Mutating a nanobody against RaiA

The target is the bacterial ribosome-associated translation inhibitor RaiA.

Target sequence: MIEAITITGIKYDLDDTTKKYVTKKIGRLDRYLPKHARKSVTADVRLKEVNKDHGNKYEAEVVLTVPGGVVEASDSTVNMLAAVDIVEMKLMTQLRKYKQATMPHVGSRGVLSRFKRSYARES

Starting nanobody, numbered sequentially along the chain: QVQLVESGGGLVQAGGSLRLSCAASGITDNNWELAWYRQDPGKQRALVARIRYAGLALYDDSVKGRFTISRDNAKNTVHLQMNSLKPEDTAVYYCNADHEFGDDEYWGQGTQVTVSS

In silico complex, binder last:
Amino acid sequence: MIEAITITGIKYDLDDTTKKYVTKKIGRLDRYLPKHARKSVTADVRLKEVNKDHGNKYEAEVVLTVPGGVVEASDSTVNMLAAVDIVEMKLMTQLRKYKQATMPHVGSRGVLSRFKRSYARES
Amino acid sequence: QVQLVESGGGLVQAGGSLRLSCAASGITDNNWELAWYRQDPGKQRALVARIRYAGLALYDDSVKGRFTISRDNAKNTVHLQMNSLKPEDTAVYYCNADHEFGDDEYWGQGTQVTVSS
Repeated sequence: MIEAITITGIKYDLDDTTKKYVTKKIGRLDRYLPKHARKSVTADVRLKEVNKDHGNKYEAEVVLTVPGGVVEASDSTVNMLAAVDIVEMKLMTQLRKYKQATMPHVGSRGVLSRFKRSYARES
Repeated sequence: QVQLVESGGGLVQAGGSLRLSCAASGITDNNWELAWYRQDPGKQRALVARIRYAGLALYDDSVKGRFTISRDNAKNTVHLQMNSLKPEDTAVYYCNADHEFGDDEYWGQGTQVTVSS
């Protein structure tokens, strides 16, 4: 579980139930990181009451700081916990791409070994 | 204790359909998220779809438009309708129940789905 999580309410009264939900959903995102990134990842969660008119009144914004960069998502809806669910799903998708991008076996599109090219052309 | 029993797996040809079902017993309140995960050999379990009691469903990008998760709250069952199946959908599928506000998480034993070309 991500241990360094900061949860901030911005014009939004942050209660213990919402803190528990966010800590659980966002805190489990380390499952989608490579092993070396899991201990250094941090999460900044901002929960906002925004548009008071029709539409989506609640926005969740999450920024994950990982080795080599930042992974972030936001969304708004009529329900704060639903906004958190959508943001968590967006982050899962981005973390899978981050993990794949840090895996070494497919990295060199412009650098081909002479043996690989020669062998493939002979067959 | 929550117990999860999957059914509906099997062998199907590419382009075919299957419907997975999971019966959840021991659900104590309306704060349980139900989900389907898949596991490929040598890999970590990956989320396929999940649904909250209120019916908000979320899907992995690879299955959007082909799979539909649904739940029957009166029977405490969750279903995964799998359409337009591809050989790459071959995996063991697991039912999952996770309490939204607690540390309680439960897994079924899994059901094999095999899609032949």

All structures and binding outcomes here are computer predictions, not measurements.

Problem: The nanobody's D103, in the CDR3 loop, has no steady contact with RaiA. Which way does D103R shift predicted affinity?

Solution: Downward, so the starting nanobody remains the parent sequence. The model cannot place the mutant reliably, and no contacts explain the loss.

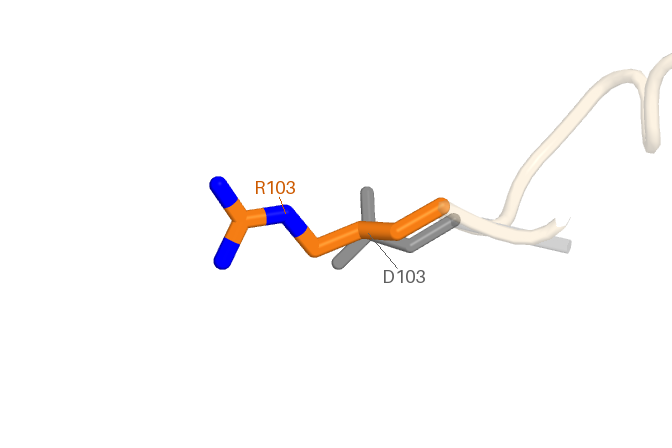
D103R, with the old side chain gray and the new one orange; target residues, blue in close-ups, are too distant to appear. These views use one predicted model apiece and draw its polar contacts as dashes; the text follows the consensus of the predictions, so the two can differ.

Problem: F101 in CDR3 rests against target T17, Y21 and L81, and its backbone hydrogen-bonds to target K20. Does F101Y tighten or loosen the modelled complex?

Solution: Neither, and the parent sequence stays. Tyrosine keeps only the T17 and Y21 contacts, suggesting that an aromatic ring there is enough.

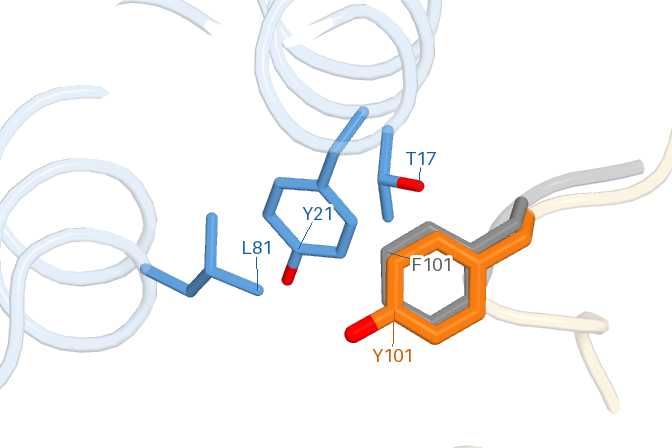
F101Y beside target T17, Y21 and L81.

Problem: The backbone of G102 in CDR3 hydrogen-bonds to target K24. What's G102S likely to do to binding?

Solution: Likely nothing, so glycine stays. Serine makes the same bond, which needs no side chain.

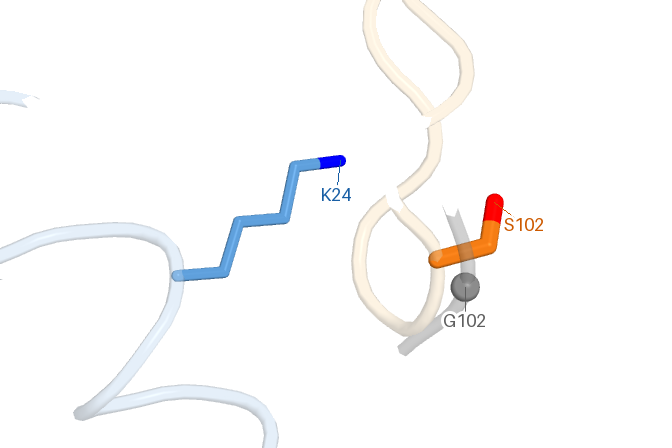
G102S beside target K24.

Problem: E100 in CDR3 leans on target Y21. Is predicted binding preserved, improved or reduced following E100D?

Solution: Improved, and E100D enters the parent sequence. Aspartate still touches Y21, so the contacts leave the gain unexplained. A shorter acid may sit better among the target's nearby lysines.

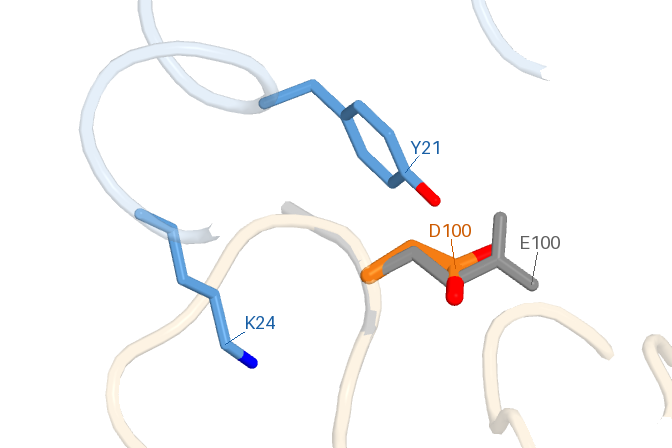
E100D with target Y21 and K24.

Problem: Y59 in CDR2 only grazes target M89. How does the Y59K design compare with the parent sequence?

Solution: It probably matches it and is not kept. Lysine also just brushes M89, which suggests a peripheral position.

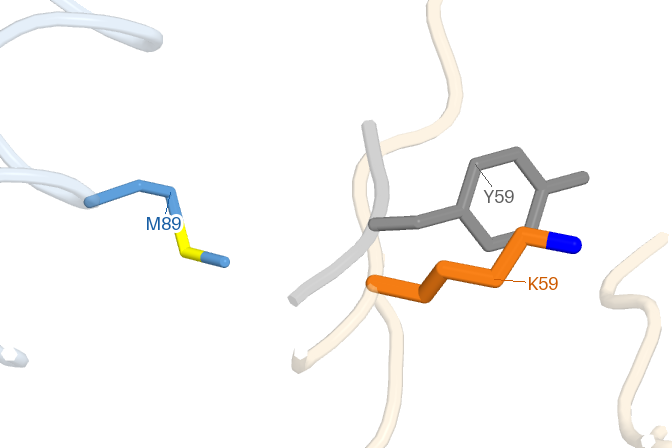
Y59K near target M89.

Problem: E33 in CDR1 forms a salt bridge with target K25 but lies near the target's like-charged D85. Which way does E33W shift predicted affinity?

Solution: Neither way, so glutamate stays. Tryptophan hydrogen-bonds to target Y21 and lies against D85, perhaps offsetting the loss of both the bridge and the contact between binder L56 and target A82.

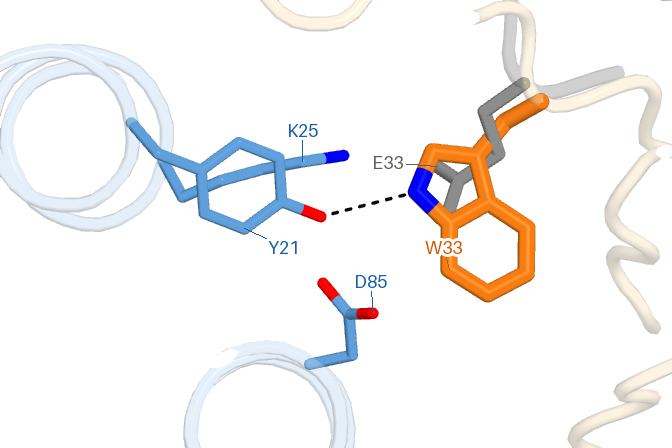
E33W among target Y21, K25 and D85.

Problem: E105 in CDR3 lies along target R28 and forms salt bridges with it and target R31. Does E105Y tighten or loosen the modelled complex?

Solution: It loosens it greatly, leaving no reliable binding geometry. Neutral tyrosine presumably cannot replace an acid paired with two arginines.

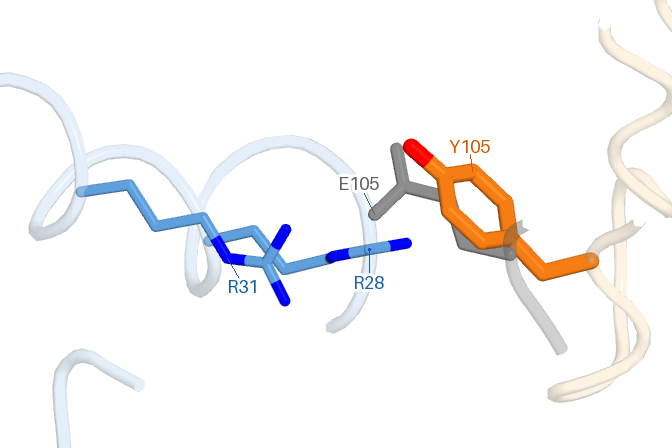
E105Y beside target R28 and R31.

Problem: E105D shortens that same binder side chain while keeping its charge. What's it likely to do to binding?

Solution: Likely diminish it sharply, and the model finds no convincing placement. Charge alone seems insufficient, so glutamate's reach probably matters too.

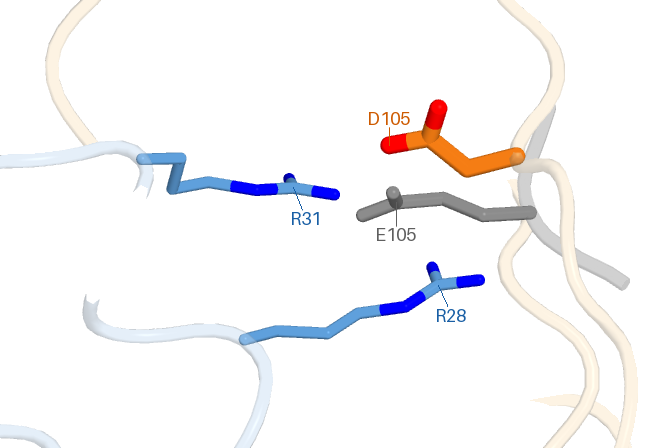
E105D beside target R28 and R31.

Problem: E105L trades the arginine-bridging glutamate for a hydrophobic residue of similar size. Is predicted binding preserved, improved or reduced?

Solution: Reduced, with the docking again uncertain. Leucine cannot form salt bridges, and all three replacements point to a need for both charge and length. E105 stays.

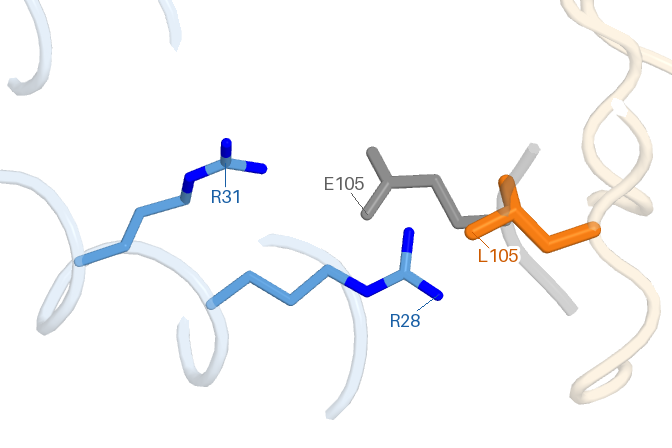
E105L beside target R28 and R31.

Problem: Binder Y59 skims target M89, while D98 in CDR3 forms salt bridges with target K24 and R28. How does a design with Y59W and D98L compare with the parent sequence?

Solution: It probably falls far short, and its structure is unreliable. Losing the bridges is a plausible cause, but the mutations cannot be judged separately.

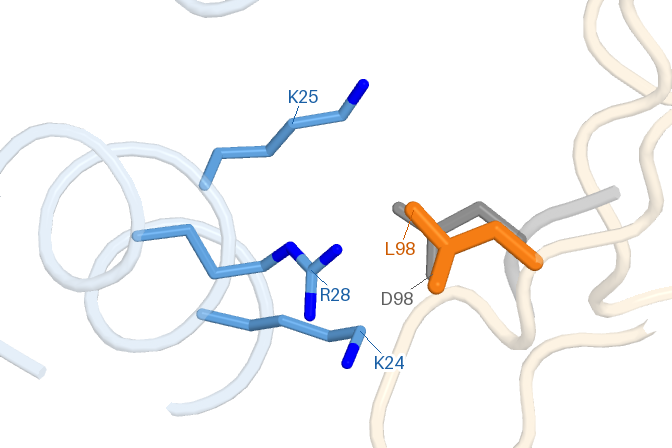
D98L with target K24, K25 and R28.

Problem: D98K alone reverses the binder's charge opposite target K24 and R28. Which way does predicted affinity move?

Solution: Steeply downward, with no dependable complex to inspect. These basic residues probably repel lysine. D98 stays.

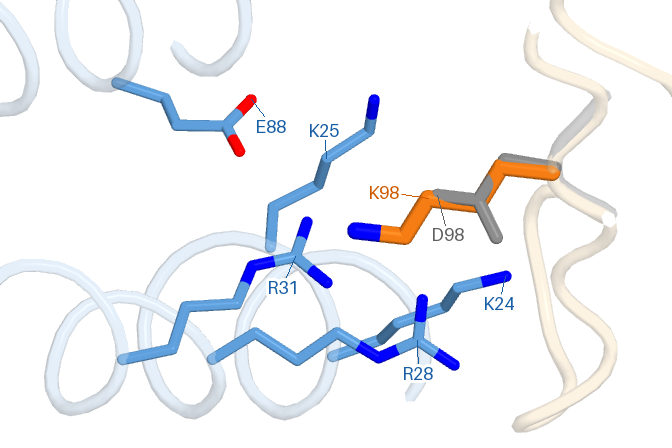
D98K overlaid on the parent's pose, with target K24, K25, R28, R31 and E88.

Problem: Binder E33 pairs with target K25. R50 in CDR2 sits near that same lysine, forms a salt bridge with target E88, and touches target D85, hydrogen-bonding to its backbone. Do E33V and R50M together tighten or loosen the modelled complex?

Solution: They loosen it, and no clear arrangement emerges. Removing two salt bridges may cost more than relieving like-charge repulsion gains, though either mutation could be responsible.

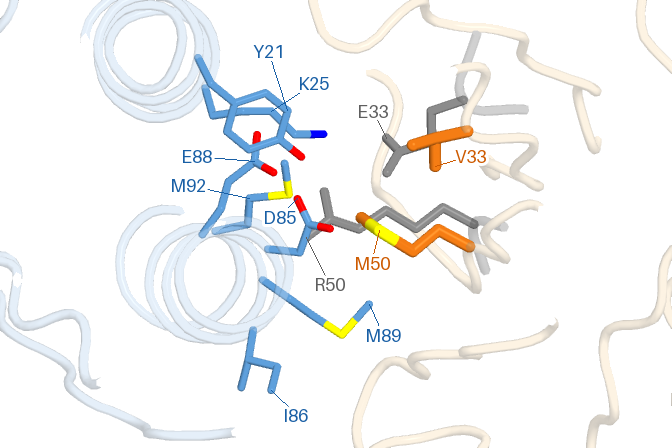
E33V and R50M with target residues including K25, D85 and E88.

Problem: Binder E33 lies between target K25 and D85, while D104 in CDR3 hardly reaches target K24 and R28. What are E33K and D104K together likely to do to binding?

Solution: Likely diminish it, so the parent sequence still carries only E100D. The placement is uncertain, but turning two acids into lysines probably suits this basic surface poorly.

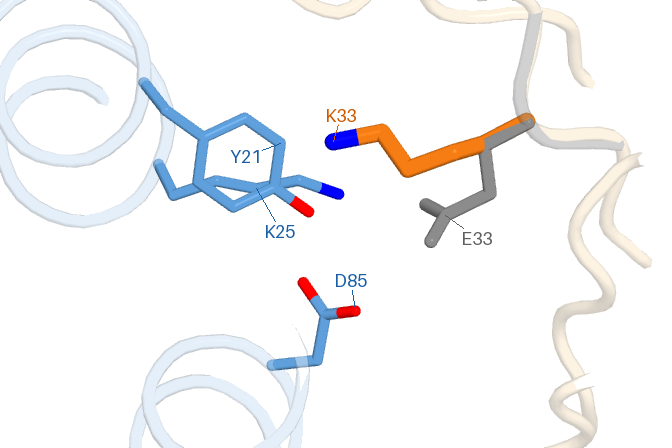
E33K overlaid on the parent's pose, with target Y21, K25 and D85.

Problem: In the current parent sequence, G102 and D103 make backbone hydrogen bonds to target K24 and R28, respectively. Is predicted binding preserved, improved or reduced following G102S plus D103R?

Solution: Improved, and both are carried forward. S102 keeps the K24 bond, while R103 touches target M1 and forms a salt bridge with target E3. Target R28 gains a bridge to binder E33 and loses one to E105, and it replaces K25 as the like charge near binder R50.

Neither mutation helped alone in the starting nanobody. The gain may therefore depend on their combination, on E100D, or on both.

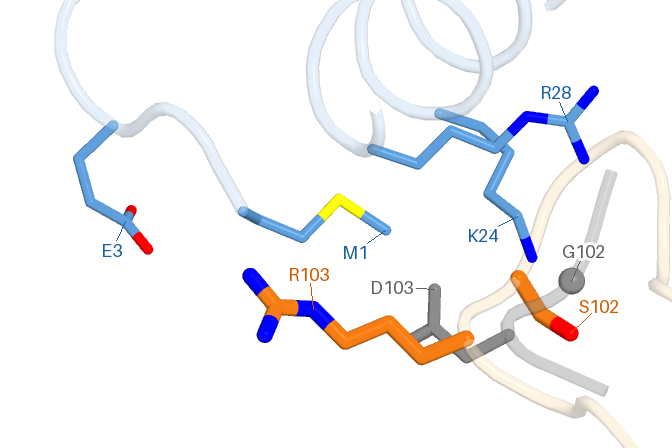
G102S and D103R with target M1, E3, K24 and R28.

Problem: R52 in CDR2 presses against target L81 and D85, forming a salt bridge with the latter. How does the R52N design compare with the parent sequence?

Solution: It probably outperforms it, and becomes the new parent. Asparagine scarcely reaches D85, and binder L56 loses its contact with that residue. These losses do not explain the gain, though a smaller, neutral residue might ease crowding or repulsion near binder R50.

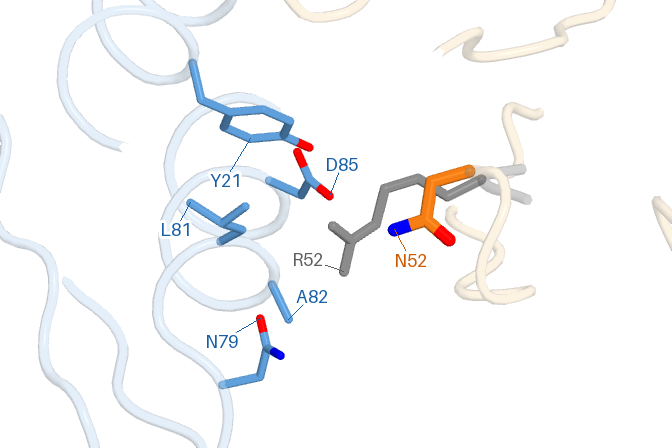
R52N with target Y21, N79, L81, A82 and D85.

Problem: L56 in CDR2 touches target A82, and binder F101 now rests on target T17, K20 and Y21. Which way do L56F and F101Y together shift predicted affinity?

Solution: Upward, and both join the parent sequence. Y101 keeps the same partners, while F56 reaches target I86 as well as A82. Binder R50 trades its hydrogen bond to target D85's backbone for a salt bridge and packing, though it nears target K25 again. Binder E33 no longer sits close to D85. Broader hydrophobic contact is a plausible reason, but neither mutation is tested alone in this background.

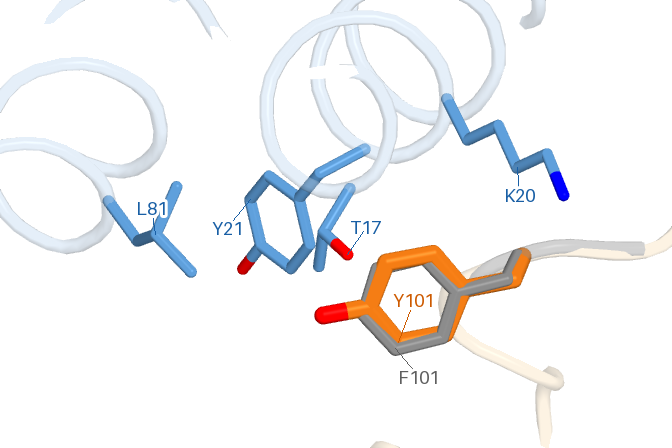
F101Y with target T17, K20, Y21 and L81.

Problem: L58 in CDR2 nestles against target D85, I86 and M89, and binder S102's backbone bonds to target K24. Do L58T and S102F together tighten or loosen the modelled complex?

Solution: They loosen it greatly. F102 retains the backbone bond, but T58 only brushes leucine's partners, and binder R50 loses its D85 bridge. Lost packing probably contributes, although the bulky phenylalanine may also hurt.

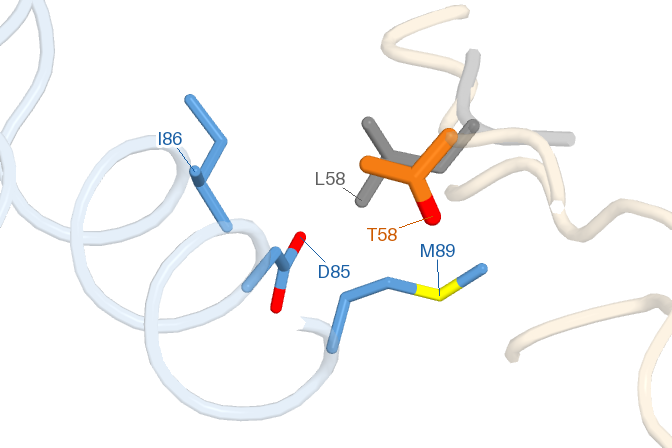
L58T facing target D85, I86 and M89.

Problem: L58G removes the binder side chain that covers target D85, I86 and M89. What's it likely to do to binding?

Solution: Likely diminish it, so leucine stays. Glycine merely grazes M89, binder R50 shifts its packing from D85 to M89, and framework Q44 loses its hydrogen bond to target R31's backbone. Leucine's bulk seems to help seat the nanobody on this helix.

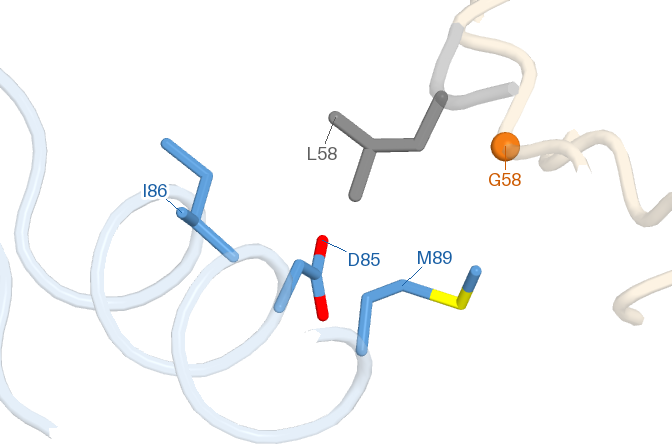
L58G facing target D85, I86 and M89.

The best design overall combines R52N, L56F, E100D, F101Y, G102S and D103R, and is predicted to bind far better than the starting nanobody.

Final sequence: QVQLVESGGGLVQAGGSLRLSCAASGITDNNWELAWYRQDPGKQRALVARINYAGFALYDDSVKGRFTISRDNAKNTVHLQMNSLKPEDTAVYYCNADHDYSRDEYWGQGTQVTVSS

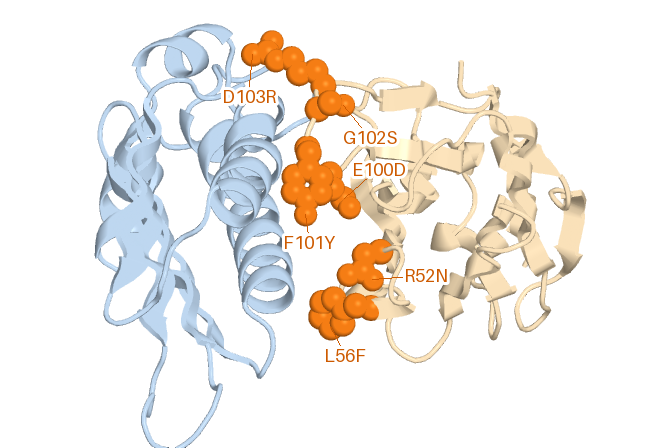
The final complex, with RaiA pale blue, the nanobody pale orange and the mutated side chains as orange spheres.

The predictions favor a binder that presents acids to RaiA's basic helix. In the final model, binder D98 pairs with target K24 and R28, E105 with R31, D100 with K25, and E33 with K25 and R28. Aspartate at 98 and glutamate at 105 look especially important, whereas position 33 tolerates tryptophan.

They also favor substantial packing side chains: an aromatic ring at binder position 101 against target T17, K20 and Y21, phenylalanine at 56 against A82 and I86, and leucine at 58 against I86 and M89. Framework L47, never varied, covers target M89 and M92. Binder R50 meets the target acids D85 and E88, while position 52 does better with asparagine than arginine. Arginine at 103 is favored only in the company of D100 and S102.

The changes to avoid, on these predictions, are shortening or neutralizing binder E105, stripping bulk from L58, and placing lysine opposite the target's basic helix.